Biochemist: A phenylalanine on a helix of the target sits amid a ring of nanobody side chains. The target is the ribonuclease P protein component from Candidatus Ornithobacterium hominis: MKHKFPKKEKLIHKKRFDFLFSEGKSLKSYPIQAIYLSLEMPCFADFQASNHSEVAFAVPKRHFKKAVDRNKIKRRMREAFRLNKRKLKGNFIIIFIYKSRSYSDYIMVEKSIIHLLEEINEKALS

The starting nanobody, numbered sequentially rather than by antibody convention, is: QVQLQESGGGVVGPGGSLRLACAFSGRESDGQMNAWFRQTPGEERDFVAAILGDVDFNSYGDFVEGRFTITRDNAKNTVNLQMNFLKPEDTADYYCAARSLYDDGKRTVYWGQGTQVTVSS

Modelled complex:
Amino acid sequence: MKHKFPKKEKLIHKKRFDFLFSEGKSLKSYPIQAIYLSLEMPCFADFQASNHSEVAFAVPKRHFKKAVDRNKIKRRMREAFRLNKRKLKGNFIIIFIYKSRSYSDYIMVEKSIIHLLEEINEKALS
Amino acid sequence: QVQLQESGGGVVGPGGSLRLACAFSGRESDGQMNAWFRQTPGEERDFVAAILGDVDFNSYGDFVEGRFTITRDNAKNTVNLQMNFLKPEDTADYYCAARSLYDDGKRTVYWGQGTQVTVSS
Repeated sequence: MKHKFPKKEKLIHKKRFDFLFSEGKSLKSYPIQAIYLSLEMPCFADFQASNHSEVAFAVPKRHFKKAVDRNKIKRRMREAFRLNKRKLKGNFIIIFIYKSRSYSDYIMVEKSIIHLLEEINEKALS
Repeated sequence: QVQLQESGGGVVGPGGSLRLACAFSGRESDGQMNAWFRQTPGEERDFVAAILGDVDFNSYGDFVEGRFTITRDNAKNTVNLQMNFLKPEDTADYYCAARSLYDDGKRTVYWGQGTQVTVSS
């Protein structure tokens, strides 16, 4: 029988999401917006610490009706993050949201991701 | 400002279903993260579900156990919570909430007035 995930640990994990909703900060770098929260906040002190950031990528259905188009954009953002995630200083929860109605080439997506990661670092140190 | 108006609460027997709706009005409709919370007397608000505007991104509290579904209806500008297989433990005031994704670093959350759900033994 598979080991079940303990209820207390699930509650703590979902509390991270609650705090992202209520306490998360927002940054913009066209064509992408980030909503983020540091995993080092005191409210996470009793949780078994994650050694990595938790990220999600979102593309509005209103801007792109076809799922294949949304997945293509998500894949570009995910690759840009993967290649640049070591620039991030600390562990965060981040949602990256593509805000443009037009496709952007990979270079533009990557520049935006890099800029957002640098801004997250700067504001987290203050 | 964003205004939130909840509806659909009521009394239901165990195993029953209810559908809550939260209507949004105001300046921001396509750039919101929307959520449902619930509260029983003497306790803090407990997370039920969240949805990120009109994207396929949602999350649920552990106690939901697959029984609830959050959706967004763009035509009606509502966020809905379908609640199935209700238990007495689900008795609470249910609040919808919204957070703008266009805030320049602000963390403003707007709350509705709540709707009571009662699951009688």

What holds them together?

Structural biologist: These structures and binding changes are all computed predictions, not experimental observations. That residue is the target's Phe21, surrounded by the nanobody's Met33, Ala35, Phe37, Ala97, Arg99 and Val109. CDR2 covers the target's Phe17 and neighboring strands. Each mutant is compared with the parent sequence, the best nanobody so far.

Biochemist: What comes of asparagine 34 to aspartate with phenylalanine 57 to methionine?

Structural biologist: The pair is predicted to boost binding, and both swaps carry forward. Position 34 in CDR1 only grazes the target's Phe21 either way. In CDR2, Phe57 touches the target's Phe17, Ala56 and Ile95, while Met57 keeps just Ile95. The contacts don't explain the gain, and neither swap can be credited alone.

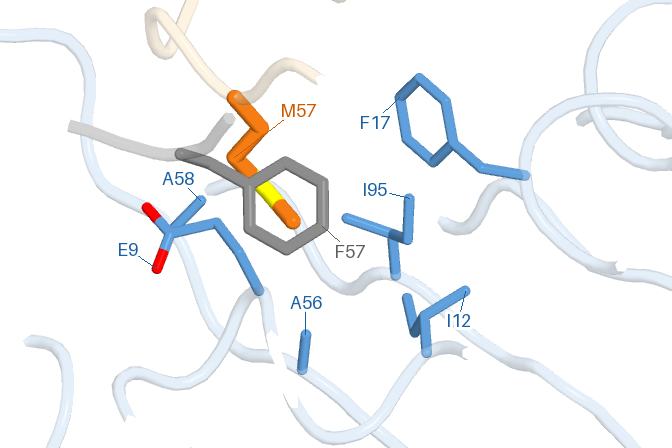
Phenylalanine 57 to methionine near the target's Phe17, Ala56 and Ile95, with the old side chain gray, the new one orange and target residues blue. Throughout, dashed lines are the polar contacts of just the one model drawn; a bond that most other predictions lack is treated as absent in the text.

Biochemist: And leucine 101 to phenylalanine, in CDR3?

Structural biologist: This is predicted to boost binding and joins the parent sequence. Leucine rests against the target's Ile35. The ring keeps that contact and spreads over Gly24 and Ser26, so broader coverage probably helps.

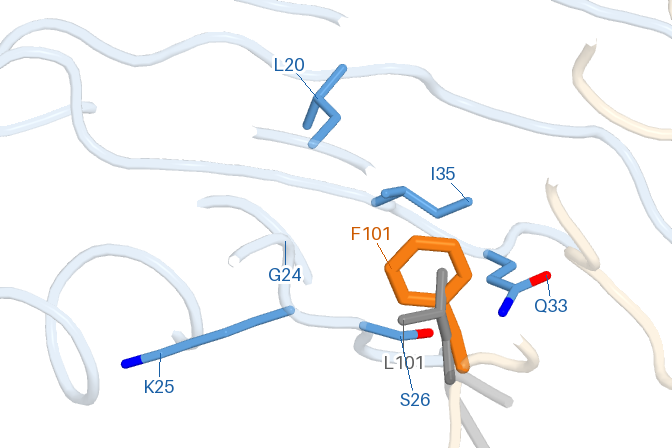
Leucine 101 to phenylalanine, with the target's Gly24, Ser26 and Ile35.

Biochemist: Valine 55 to isoleucine, plus arginine 107 to serine?

Structural biologist: Together they are predicted to diminish binding, so the parent sequence stays. In CDR2, Val55 meets the target's Ala58 and Pro60, but isoleucine only Ala58. In CDR3, serine gives up arginine's salt bridge to the target's Glu23 and hydrogen bond to the Ser22 backbone. Either swap could be responsible.

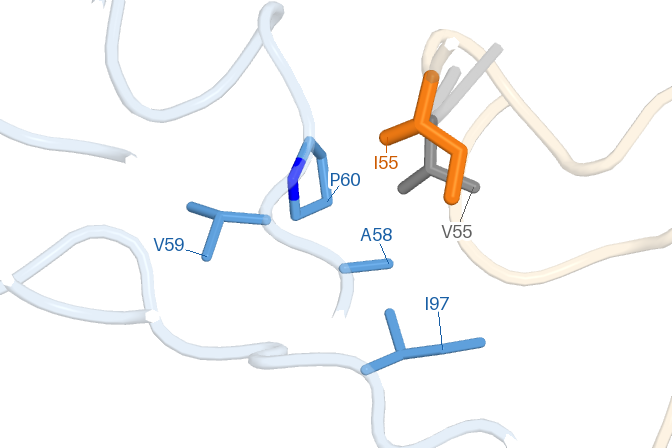
Valine 55 to isoleucine, with the target's Ala58 and Pro60.

Biochemist: What about alanine 97 to leucine, phenylalanine 101 to lysine and arginine 107 to lysine?

Structural biologist: That mutant is predicted to diminish binding severely and is dropped. No reliable bound arrangement emerges. Leucine may crowd the target's Phe21, which Ala97 touches, and lysine may poorly replace the ring over its Ile35, but these CDR3 swaps can't be separated.

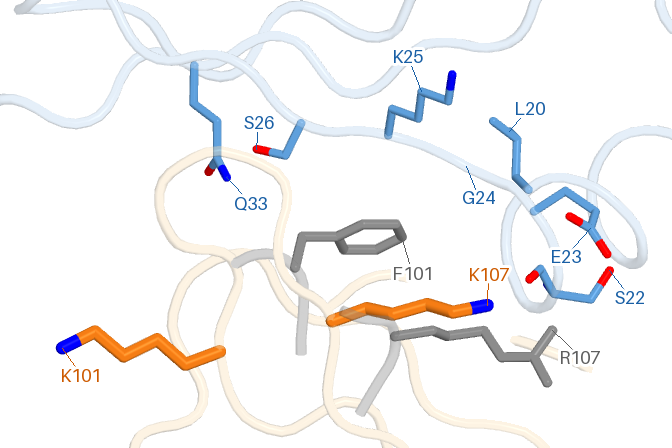
Phenylalanine 101 to lysine and arginine 107 to lysine, overlaid on the parent's pose near the target's Glu23, Gly24 and Ser26.

Biochemist: Valine 109 to isoleucine?

Structural biologist: Predicted binding is essentially unchanged, and valine stays. Both CDR3 side chains lean on the target's Phe21, so the extra carbon seems tolerated without adding much.

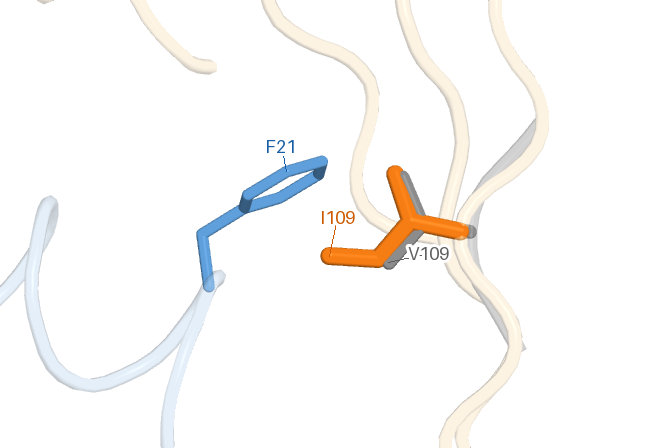
Valine 109 to isoleucine, beside the target's Phe21.

Biochemist: How does arginine 99 to glutamate fare?

Structural biologist: It is predicted to diminish binding sharply and is discarded. This CDR3 arginine hydrogen-bonds to the backbone of the target's Leu20, Phe21 and Gly24, where the helix ends. Glutamate still touches Phe21 but loses those bonds. Backbone carbonyls there probably want a positively charged donor.

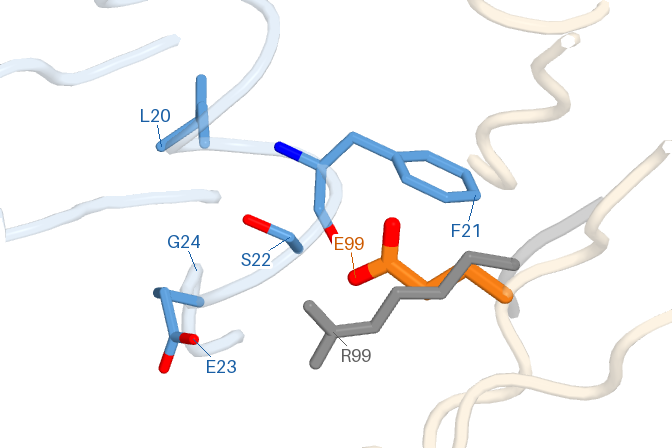
Arginine 99 to glutamate, with the target's Leu20, Phe21 and Gly24.

Biochemist: Take aspartate 30 to threonine, valine 55 to tyrosine and alanine 97 to phenylalanine together.

Structural biologist: The combination is predicted to diminish binding greatly and isn't kept. The complex is too uncertain to read. Threonine can't replace CDR1's salt bridge to the target's Arg62, and the rings might be too bulky beside its Pro60 and Phe21, though the cause is unresolved.

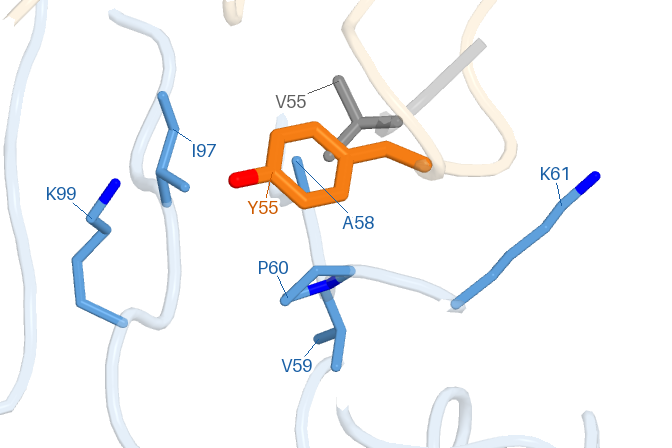
Valine 55 to tyrosine, near the target's Ala58, Pro60 and Lys61.

Biochemist: Arginine 99 to lysine, with arginine 107 to serine?

Structural biologist: Binding is predicted to hold about level, and the parent sequence stands. Lysine keeps the backbone bonds to the target's Phe21 and Gly24, though not Leu20, consistent with a need for positive charge. Ser107 loses the target's Glu23, while the nanobody's Asp103 gains a salt bridge to the target's Lys28, perhaps compensating.

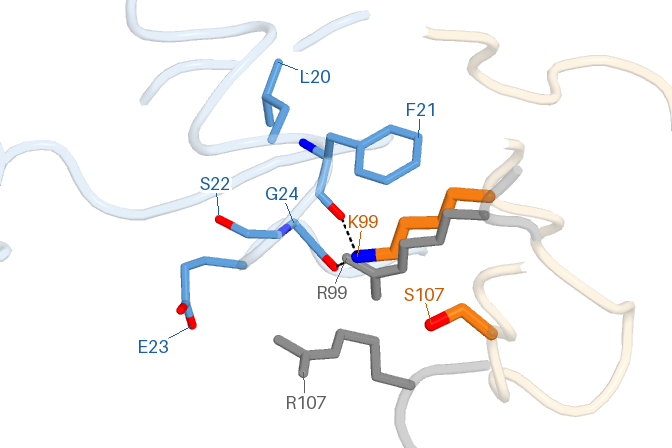
Arginine 99 to lysine and arginine 107 to serine, along the target's Leu20 to Gly24.

Biochemist: And valine 55 to histidine?

Structural biologist: The swap is predicted to diminish binding, so valine remains. Histidine keeps the target's Ala58 and Pro60 and adds Val59. More contact doesn't help, possibly because a larger, polar ring suits this nonpolar spot poorly.

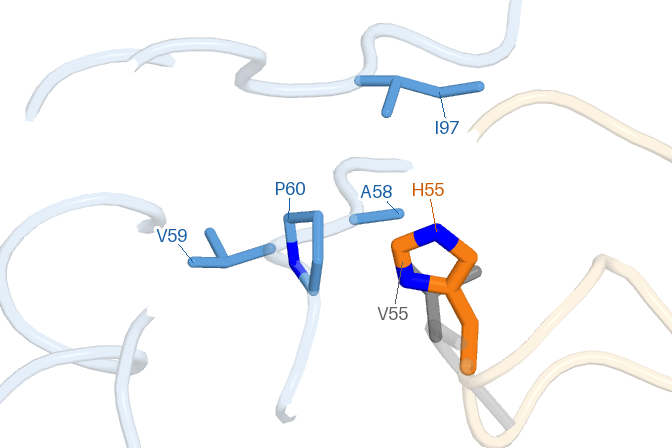
Valine 55 to histidine, with the target's Ala58, Val59 and Pro60.

Biochemist: What does leucine 52 to alanine do in CDR2?

Structural biologist: It is predicted to diminish binding heavily and is set aside. Leucine reaches the target's Ile35, whereas alanine touches Phe17 instead. The nanobody shifts, and its Val55 leaves the target's Ala58. Leucine's bulk probably helps seat the loop.

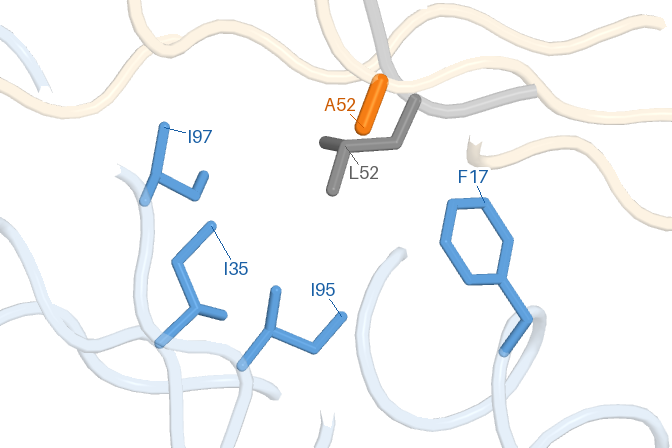
Leucine 52 to alanine, among the target's Phe17, Ile35, Ile95 and Ile97.

Biochemist: Aspartate 54 to glutamate, in the same loop?

Structural biologist: Glutamate is predicted to boost binding and enters the parent sequence. Aspartate pairs with the target's Arg62. The longer acid pairs with the target's Lys99 instead and lies against Pro60, suggesting that reach matters on this basic patch.

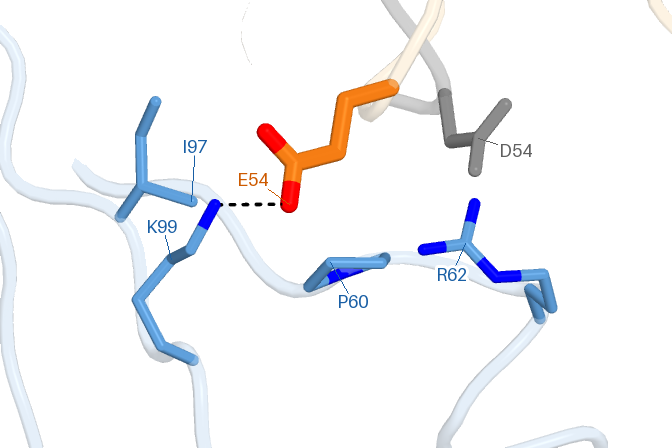
Aspartate 54 to glutamate, with the target's Pro60, Arg62 and Lys99.

Biochemist: Serine 59 to proline?

Structural biologist: That is predicted to diminish binding steeply, and serine stays. Both touch the target's Phe17, but the nanobody's Glu54 loses its salt bridge and its Phe101 loses the target's Gly24 and a backbone bond to Ser26. Proline's constrained backbone may distort CDR2, with effects farther away.

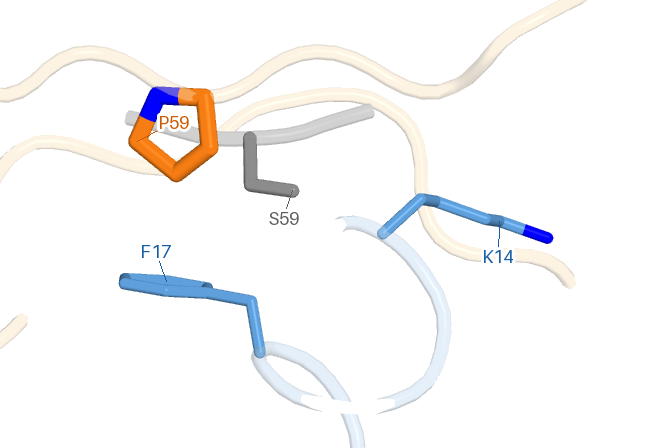
Serine 59 to proline, near the target's Lys14 and Phe17.

Biochemist: What if valine 55 to isoleucine accompanies valine 109 to isoleucine?

Structural biologist: The mutant is predicted to diminish binding and is left behind. Ile109 still meets the target's Phe21, but Ile55 misses its Pro60, and the nanobody's Leu52 loses the target's Ile35. Position 55 is the likelier cause, since the other swap was neutral earlier.

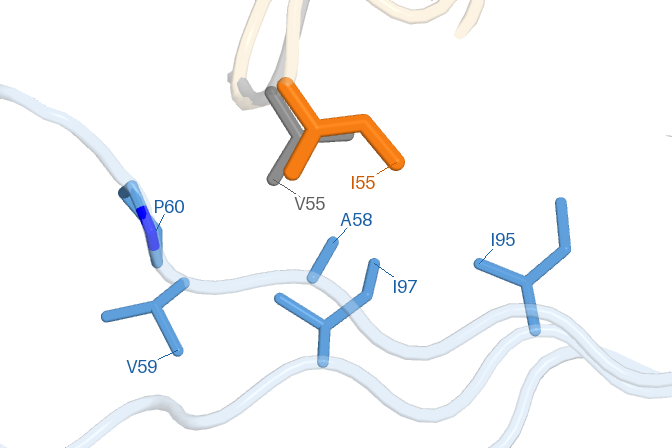
Valine 55 to isoleucine, near the target's Ala58, Pro60 and Ile97.

Biochemist: And valine 55 to isoleucine alone?

Structural biologist: Alone it is predicted to diminish binding strongly, so valine is retained. The same contacts with the target's Pro60 and Ile35 disappear. With histidine's result, this suggests little room beyond valine. Why the double mutant suffers less is unclear.

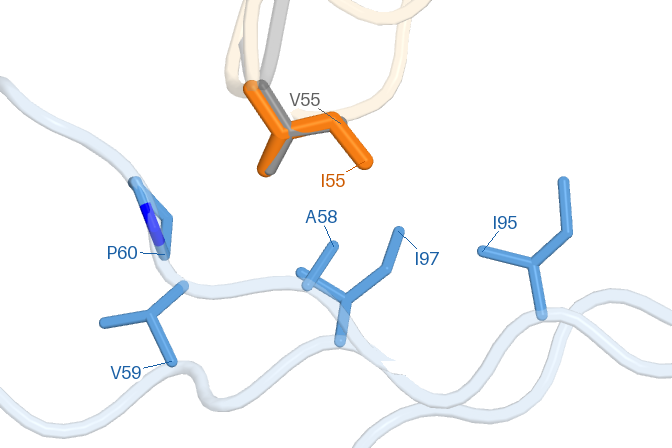
Valine 55 to isoleucine, with the target's Ala58, Val59 and Pro60.

Biochemist: How about leucine 52 to asparagine?

Structural biologist: Asparagine is predicted to diminish binding drastically and isn't adopted. It loses the target's Ile35 and only brushes Phe17 and Ile97. Taken with alanine, this suggests the position needs both bulk and hydrophobicity.

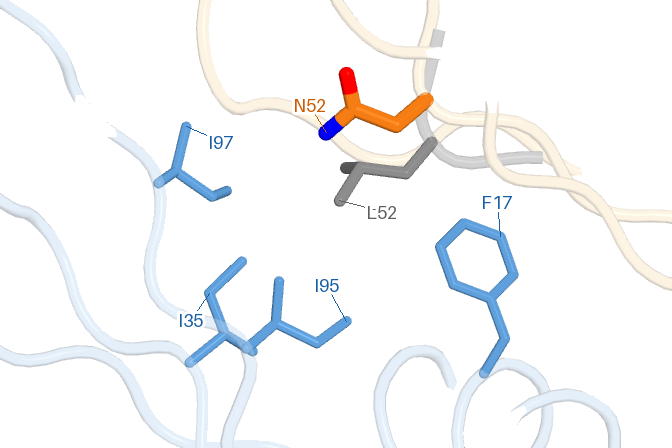
Leucine 52 to asparagine, among the target's Phe17, Ile35 and Ile97.

Biochemist: Arginine 107 to isoleucine?

Structural biologist: Little change in binding is predicted, and arginine remains. The salt bridge to the target's Glu23 goes, and isoleucine merely skims Ser22, Glu23 and Gly24. That charge pair apparently contributes little.

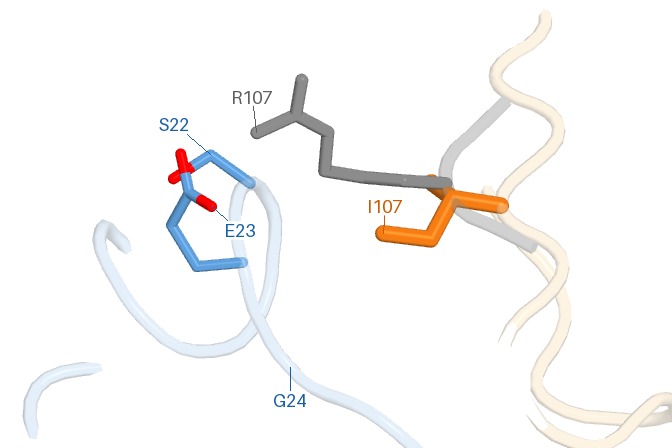
Arginine 107 to isoleucine, beside the target's Ser22, Glu23 and Gly24.

Biochemist: What about glutamate 28 to alanine, methionine 33 to isoleucine and arginine 99 to lysine?

Structural biologist: These are predicted to boost binding, and all are kept. In CDR1, position 28 makes no lasting contact either way, while position 33 trades the target's Phe17 for Leu20 and keeps Phe21. The nanobody's Lys99 bonds to the backbone of the target's Phe21, Ser22 and Gly24, giving up Leu20. The nanobody's Asp30 also gains a salt bridge to the target's Lys28. No single swap can claim the gain.

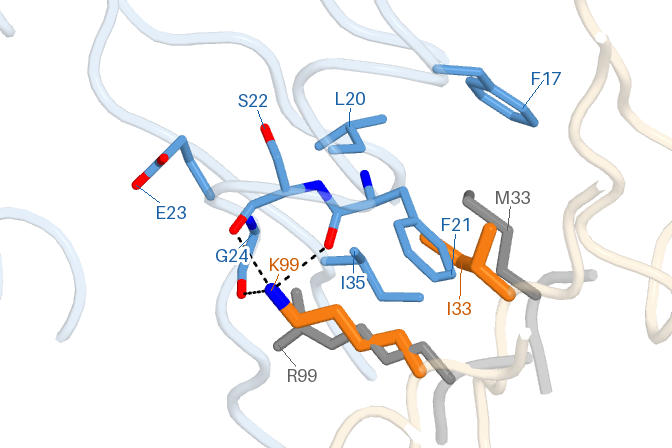
Arginine 99 to lysine and methionine 33 to isoleucine, with the target's Phe17, Leu20, Phe21, Ser22 and Gly24.

Biochemist: Which sequence is best overall?

Structural biologist: That last mutant, predicted to bind far better than the start, with a confidently modelled interface. It carries Ala28, Ile33, Asp34, Glu54, Met57, Lys99 and Phe101: QVQLQESGGGVVGPGGSLRLACAFSGRASDGQIDAWFRQTPGEERDFVAAILGEVDMNSYGDFVEGRFTITRDNAKNTVNLQMNFLKPEDTADYYCAAKSFYDDGKRTVYWGQGTQVTVSS

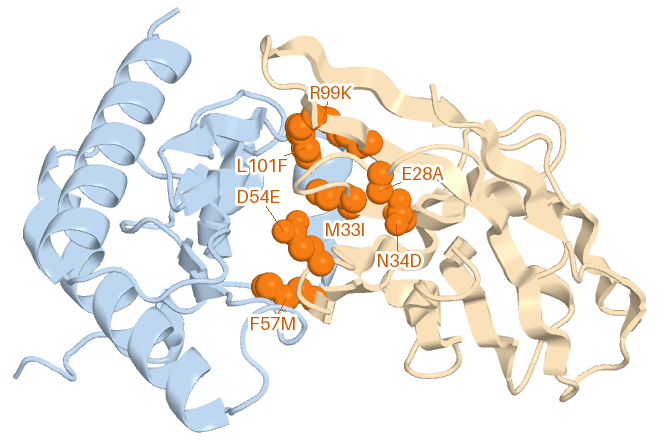
The whole final complex, target pale blue and nanobody pale orange, with side chains that differ from the start as orange spheres.

Biochemist: So what does this target want from a binder?

Structural biologist: The predictions favor a nonpolar cradle for the target's Phe21, formed by the nanobody's Ile33, Ala35, Phe37, Ala97 and Val109, with lysine or arginine at nanobody position 99 bonding to the end of the helix. They favor an aromatic ring at 101 over the target's Gly24, Ser26 and Ile35, leucine at 52 against its hydrophobic strands, and compact valine at 55 beside its Ala58 and Pro60. Glutamate at 54 suits the target's Lys99, while nanobody position 107 seems forgiving.

They disfavor an acid at nanobody position 99, small or polar residues at 52, anything larger than valine at 55, and proline at 59. Bulk at 97 is also suspect, though it appears only alongside other swaps.